Q: The target is a DUF3024 domain-containing protein from Betaproteobacteria: MLHIELKEQIETTFDNTQVVSVTLCRDALELNLANGVEMVLRIVSPTEYAMNWRWGDAAQMSIDTAPVHKSLKTFPNHFHTVDGKVVDDPVTEIGAEPWRNVRTLIERLLAQPMLG

The starting binder is a nanobody: QVQLVESGGGLVQPGGSLRLSCAASGFTFRREDMNWVRQPPGKGLEWVSDIKAKDGKTTYADSVEGRFTIIRDNDKKMVYLQMTSLKTEDTAVYYCARGWGSYSAYYRLLGILYEGQGTQVTVSS

Modelled complex:
């Protein structure tokens, strides 16, 4: 349900020069961006999600809400950088409408595949 | 067009062995971490094991460590799960999955994509 709605929102917001494909795979969305970013989104609720991506041969990156990094300012959500560090989430606002977070991440990754 | 086809399940007595197979197509197999996950009767999915694309390193859920072995064959695009010392608690539908593994054990399933029908393993005395 939520992923079906998100898929439709992605398809209506971005054209194929931005998002090449979005595919529902059971309980996740798989996206291919035009710049070569590959994403997997699994959104359970506004407060429980994992947004994973990679670009070329670089290591996988992610933003997720696992409540295990209690020292971070943005706890529980956090960003796993390409070089394996865990830092504050620079993109999503936990509790916000899922489409807002998904749209913002796609827009950021279209411009900066590694967020920095 | 991604396909993962599981096979090799069946009925087996406790203490027995089975080898599950997974045939993969429609994606760049050698670049993907591969996983086994399972769904026991009336329960949610549980992560079982993975094998890393980069270095072939394997990890296992505590409940199966020492009894199960995950194996990949990049040439044949196959993943296997060798199961030994089977217990009634291992009864489940087993799914092969490709996955961009989560960095958190809390959400290990959140980065995993499974597409197949699964294969039933029943361990019954």
């Amino acid at each position: 349900m939520l992923h079906i709605e998100l898929k439709e929102q992605i398809e209506t917001t971005f054209d194929n020069t931005q998002v090449v494909s979005v595919t529902l795979c059971r309980d996740a969305l798989e996206l291919n961006l035009a710049n070569g970013v590959e994403m997997v989104l699994r959104i359970v609720s506004p407060t429980e999600y994992a947004m994973n991506w990679r670009w070329g041969d670089a290591a996988q990156m992610s933003i997720d809400t696992a409540p295990v990094h209690k020292s971070l300012k943005t706890f529980p959500n956090h960003f796993h950088t390409v070089d394996g560090k865990v830092v504050d989430d620079p993109v999503t606002e936990i509790g916000a409408e899922p489409w807002r977070n998904v749209r913002t991440l796609i827009e950021r990754l279209l411009a900066q595949p590694m967020l920095g | 067009q991604v396909q993962l086809v599981e096979s090799g399940g069946g009925l087996v007595q406790p203490g027995g062995s089975l080898r599950l197979s997974c045939a993969a197509s429609g994606f760049t197999f050698r670049r993907e971490d591969m996983n086994w996950v399972r769904q026991p009767p009336g329960k949610g999915l549980e992560w079982v094991s993975d094998i890393k694309a980069k270095d072939g390193k394997t990890t296992y859920a505590d409940s199966v460590e020492g009894r199960f072995t995950i194996i990949r064959d990049n040439d044949k695009k196959m993943v296997y799960l060798q199961m030994t010392s089977l217990k009634t608690e291992d009864t489940a539908v087993y799914y092969c999955a490709r996955g961009w593994g989560s960095y958190s054990a809390y959400y290990r399933l959140l980065g995993i994509l499974y597409e197949g029908q699964g294969t039933q393993v029943t361990v019954s005395s």

How does it sit?

A: All structures and outcomes here are computed predictions, not measurements. Numbering runs sequentially along each chain, without an antibody scheme.

The binder mainly uses residues 98 to 116, laid across the target's strands and neighbouring loops. Its W100 rests on a patch including target V40, N52, W53 and R54, while its backbone hydrogen-bonds to target R26, R42 and Q60. Binder E32, in CDR1, forms a salt bridge with target R54, as binder R98 does with target E30. Each step alters the template, meaning the best design so far.

Q: What does the swap Y114Q do?

A: It is predicted to diminish binding. The tyrosine lies against target R26 and makes a backbone hydrogen bond to it. The variant has no reliable pose, so it is only an inference that glutamine is a poorer partner for arginine than a flat ring.

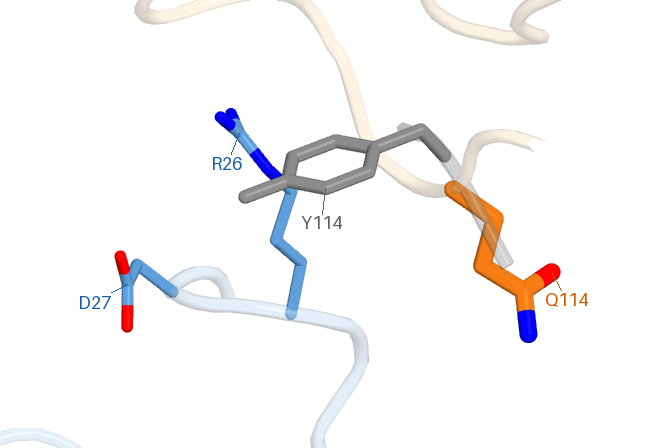
Y114Q near target R26 and D27, with the old side chain gray, the new one orange and target residues blue. In every panel, a dashed line is a polar contact in that particular model; the description keeps to bonds found in a majority of the models.

Q: How about R98G+L109H+G111K?

A: That comes out far behind in the prediction. In the template, R98 pairs with target E30, the L109 backbone bonds to target R42, and G111 grazes target R42 and N52. Losing a salt bridge or bringing lysine near arginine could hurt, but the variant cannot be placed with confidence and no swap is isolated.

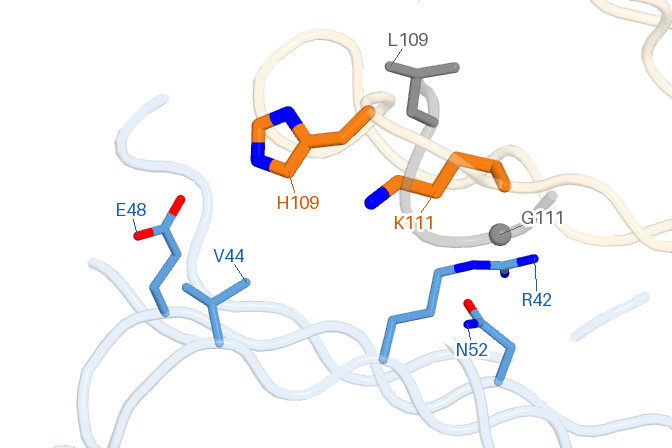
G111K and L109H beside target R42, V44, E48 and N52.

Q: And E32D+L110I+Y114W?

A: It underperforms in silico. The swaps are conservative, yet they alter the side chains that meet target R54, R42 and R26, respectively. With no dependable pose, contacts cannot explain the drop. The starting design remains the template.

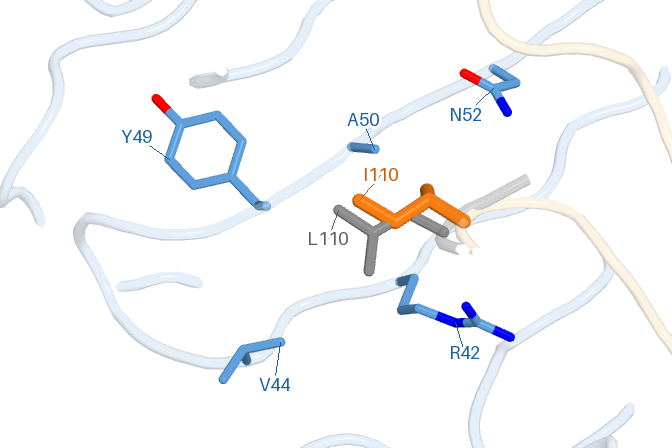
L110I among target R42, V44, A50 and N52.

Q: What happens with W100F+Y103P+S104D+L110Y?

A: The set is predicted to boost binding and becomes the template. F100 keeps most of tryptophan's patch. P103 still touches target H80 but gives up target Q60. Where serine made little contact, D104 hydrogen-bonds to target H69, H78 and H80, despite the nearby negative charge of target D64. Y110 reaches beyond leucine to target V44 and E48. The histidine bonds and wider coverage plausibly help, though the credit belongs to the group.

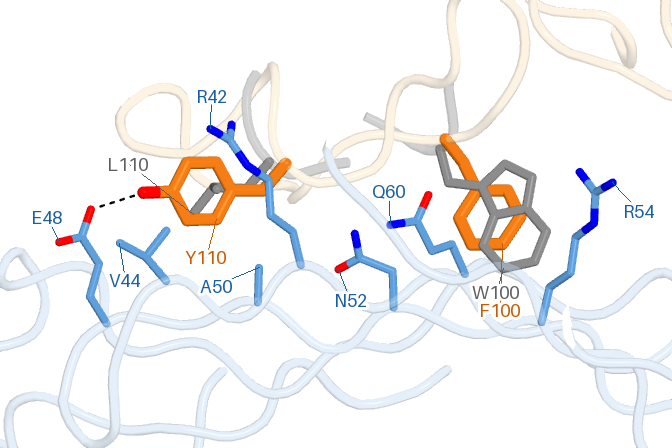
W100F and L110Y with target R42, V44, E48, N52 and R54.

Q: What about G101T?

A: It comes out ahead in the prediction and is kept. The backbone bond to target Q60 persists, while binder S102 loses a hydrogen bond to target D64 and binder Y106 leaves target A66. These contacts do not explain the gain; perhaps threonine restrains a flexible backbone.

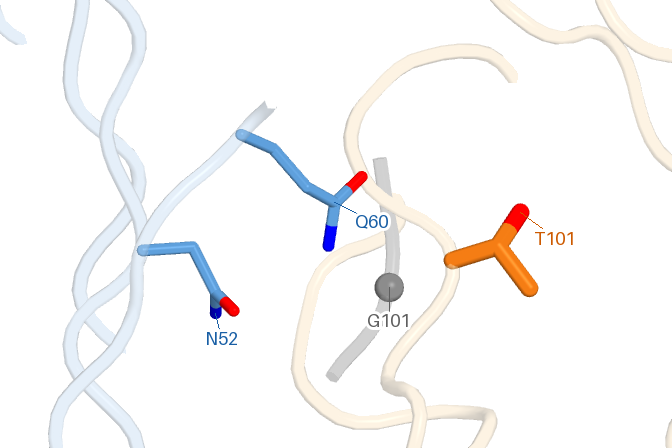
G101T next to target N52 and Q60.

Q: How does Y110V fare?

A: It is expected to be a much weaker binder. Valine still touches target R42 and A50, but loses target V44 and E48 and the backbone bond to target R42. Binder R31, Y114 and E115 shed contacts too. A short side chain apparently cannot span these strands.

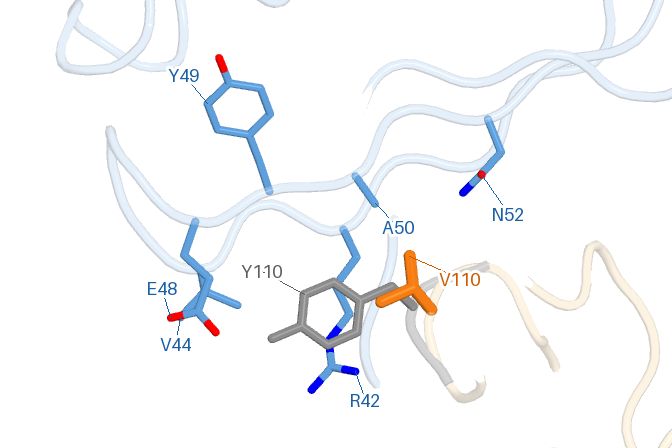
Y110V facing target R42, V44, E48 and A50.

Q: And I112L?

A: The prediction is about level, so the template keeps isoleucine. Either residue bonds to target R42 through its backbone, which may be why the side chain's branching matters little. Binder Y106 regains target A66 without evident benefit.

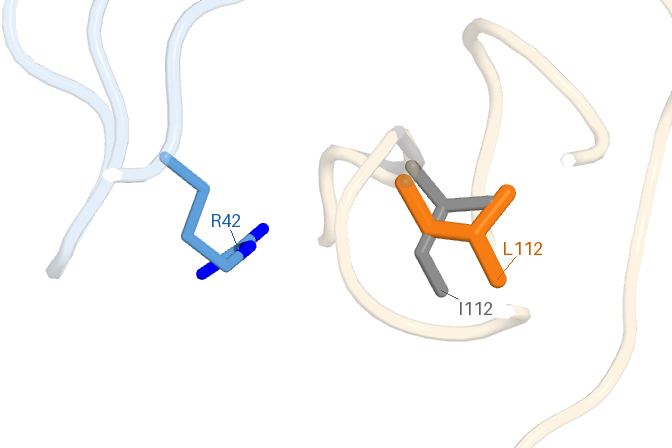
I112L alongside target R42.

Q: What does Y114M do?

A: It makes the design far less likely to bind, by the model. Methionine still lies against target R26, but the backbone hydrogen bond disappears. Together with the glutamine result, this suggests that tyrosine holds the segment against the arginine better than a flexible chain does.

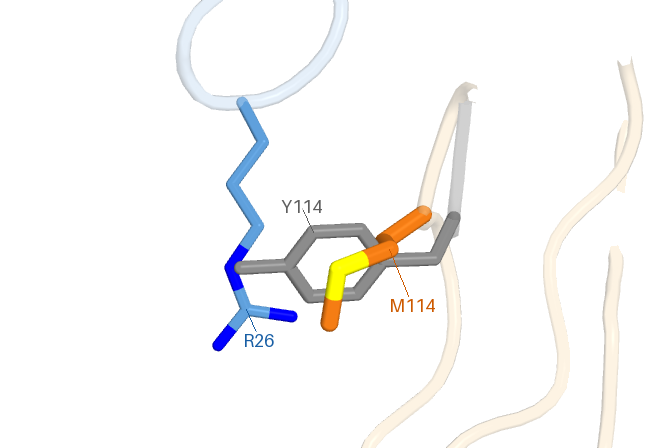
Y114M against target R26.

Q: What if tryptophan returns, with F100W?

A: That underperforms in silico, so phenylalanine stays. Tryptophan covers nearly the same patch, minus target M39. Elsewhere, binder Y110 stops resting on target E48 and binder Y106 picks up target A66. The smaller ring seems to fit better, although the contact differences are modest.

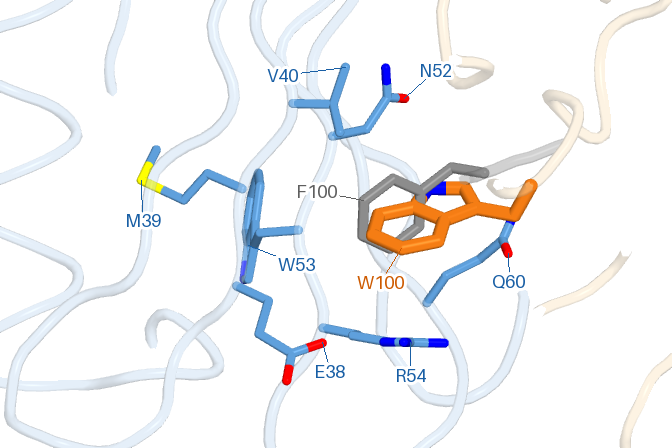
F100W over target V40, N52, W53, R54 and Q60.

Q: And L109D?

A: A weaker binder is expected. The backbone bond to target R42 survives, and binder Y107 gains contact with target E48, so the contacts offer no clear cause. Aspartate forms no salt bridge with the arginine, and its charge may carry a cost without a return.

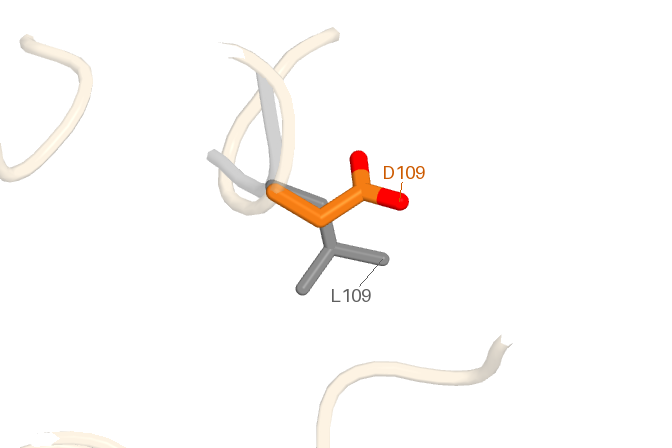
L109D, with no target residue close enough to be drawn.

Q: What comes of Y106P+Y110F+I112L?

A: This outperforms the template in silico and replaces it. P106 keeps target V68 and releases target P67. F110 loses the hydroxyl's bond to target E48 but retains the ring's contacts and adds target Y49. L112 preserves its backbone bond to target R42, though binder L109 loses its own, and binder D104 now touches target V68.

Since I112L alone is neutral, proline's rigidity or phenylalanine's fit may be responsible, but the step does not separate them.

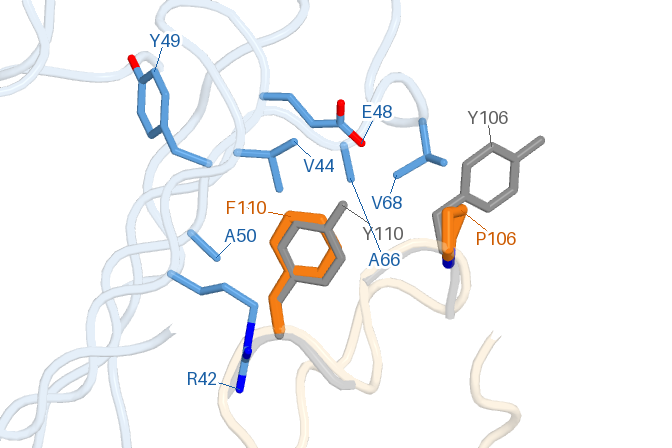
Y110F and Y106P with target R42, E48, Y49 and V68.

Q: How about G111S?

A: It is predicted to diminish binding sharply. Glycine only brushes target V40 and N52, whereas serine presses against that asparagine and hydrogen-bonds to it. Meanwhile, binder F110 and L112 both lose their backbone bonds to target R42. Even a small side chain here appears to displace its neighbours, at a cost the new bond cannot repay.

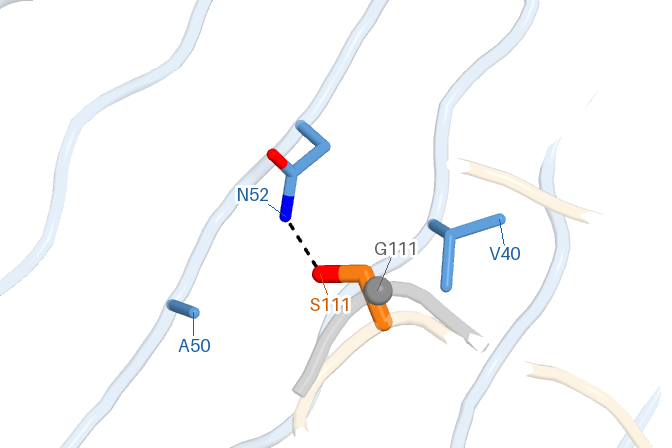
G111S near target V40, A50 and N52.

Q: And R31K+L109E+L112W?

A: By the model, that design is much less likely to bind. In the template, R31 forms a salt bridge with target D57, L109 skims target R42, and the L112 backbone bonds to that same arginine. No trustworthy pose emerges for the variant, so the effects of charge and bulk cannot be untangled.

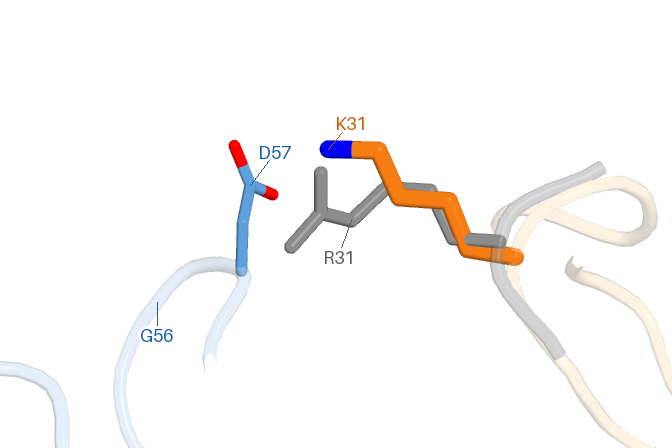
R31K beside target G56 and D57.

Q: What does F110V do?

A: It comes out far behind in the prediction. Valine keeps the backbone bond to target R42 but cannot reach target V44, E48 or Y49. Binder Y114 also trades its backbone bond to target R26 for a hydrogen bond to target D27. Valine now trails both tyrosine and phenylalanine, which points to the ring's coverage as the useful feature.

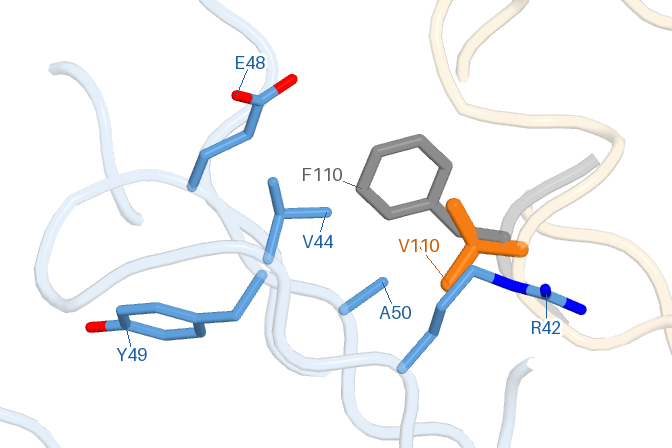
F110V among target R42, V44, E48, Y49 and A50.

Q: What about Y107M+L112F+L113V?

A: It underperforms heavily in silico. M107 keeps target D64 and A66 but loses target Y49 and T65, including the hydrogen bond to the threonine. V113 retains target C25 while losing target E30 and V40. F112 maintains the backbone bond to target R42, and binder Y114 and E115 lose contacts. Reduced coverage at 107 and 113 is a plausible cause, though neither swap is tested alone.

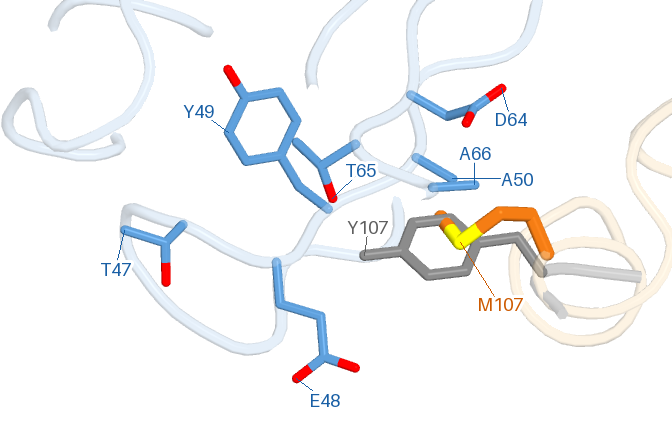
Y107M with target Y49, D64, T65 and A66.

Q: How does S102L+P106A+L109V+G111A fare?

A: It is expected to be a far weaker binder. L102, like serine, makes only glancing contact, and A106 loses proline's hold on target V68. V109 gains a backbone bond to target R42, and A111 presses on target N52. That echoes G111S and hints at crowding, but any of these swaps could contribute.

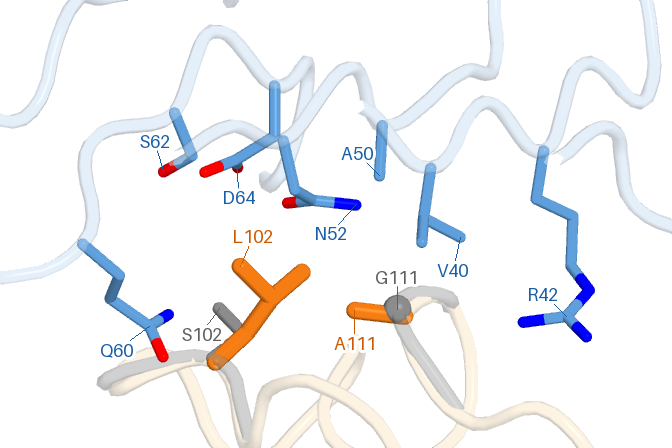
S102L and G111A near target V40, N52, Q60 and D64.

Q: And F100N?

A: This is predicted to diminish binding greatly, and the template stands. Phenylalanine covers target V40, N52, W53, R54 and Q60, of which asparagine keeps only the glutamine. Binder Y107 picks up target E48, evidently too little to compensate. A small polar amide seems unable to replace a broad nonpolar face on these strands.

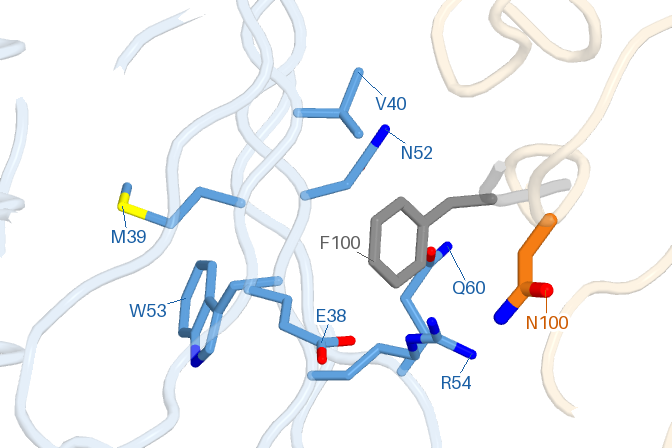
F100N over target V40, N52, W53, R54 and Q60.

Q: Which design is best overall?

A: The one carrying W100F+G101T+Y103P+S104D+Y106P+L110F+I112L. It comes out far ahead of the start in the prediction, with a confidently modelled interface.

Its sequence is: QVQLVESGGGLVQPGGSLRLSCAASGFTFRREDMNWVRQPPGKGLEWVSDIKAKDGKTTYADSVEGRFTIIRDNDKKMVYLQMTSLKTEDTAVYYCARGFTSPDAPYRLFGLLYEGQGTQVTVSS

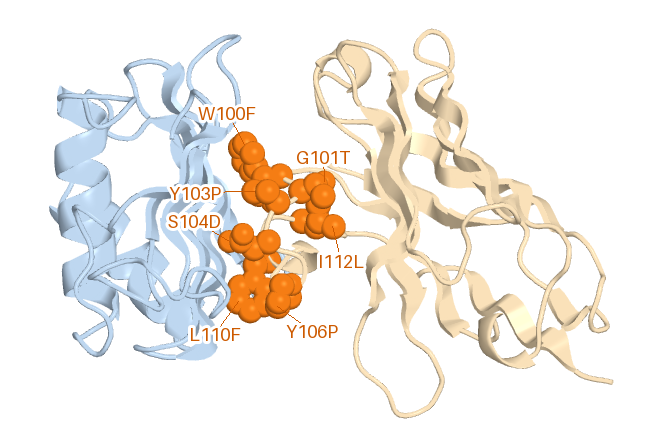
The whole final complex, with the target pale blue, the binder pale orange and side chains that differ from the start as orange spheres.

Q: What does this target want from a binder?

A: The predictions favor aromatic rings across its strands. At binder position 100, phenylalanine beats tryptophan and far exceeds asparagine. At 110, phenylalanine or tyrosine spans target R42, V44, E48 and A50. Tyrosine is preferred at 114, against target R26, and glycine at 111, where it seems to let the neighbouring backbone bond to target R42. Position 112 accepts leucine or isoleucine, and threonine improves on glycine at 101.

Other features have support only from grouped swaps and modelled contacts: binder D104 among the target's histidines, prolines at 103 and 106, binder Y107 on the loop around target T65, and binder L113 over target C25 and V40. The same holds for the salt bridges from binder R31, E32 and R98 to target D57, R54 and E30, respectively.

The predictions disfavor short side chains at 100 and 110, flexible replacements at 114, aspartate at 109 and added bulk at 111, even when that bulk brings a new hydrogen bond.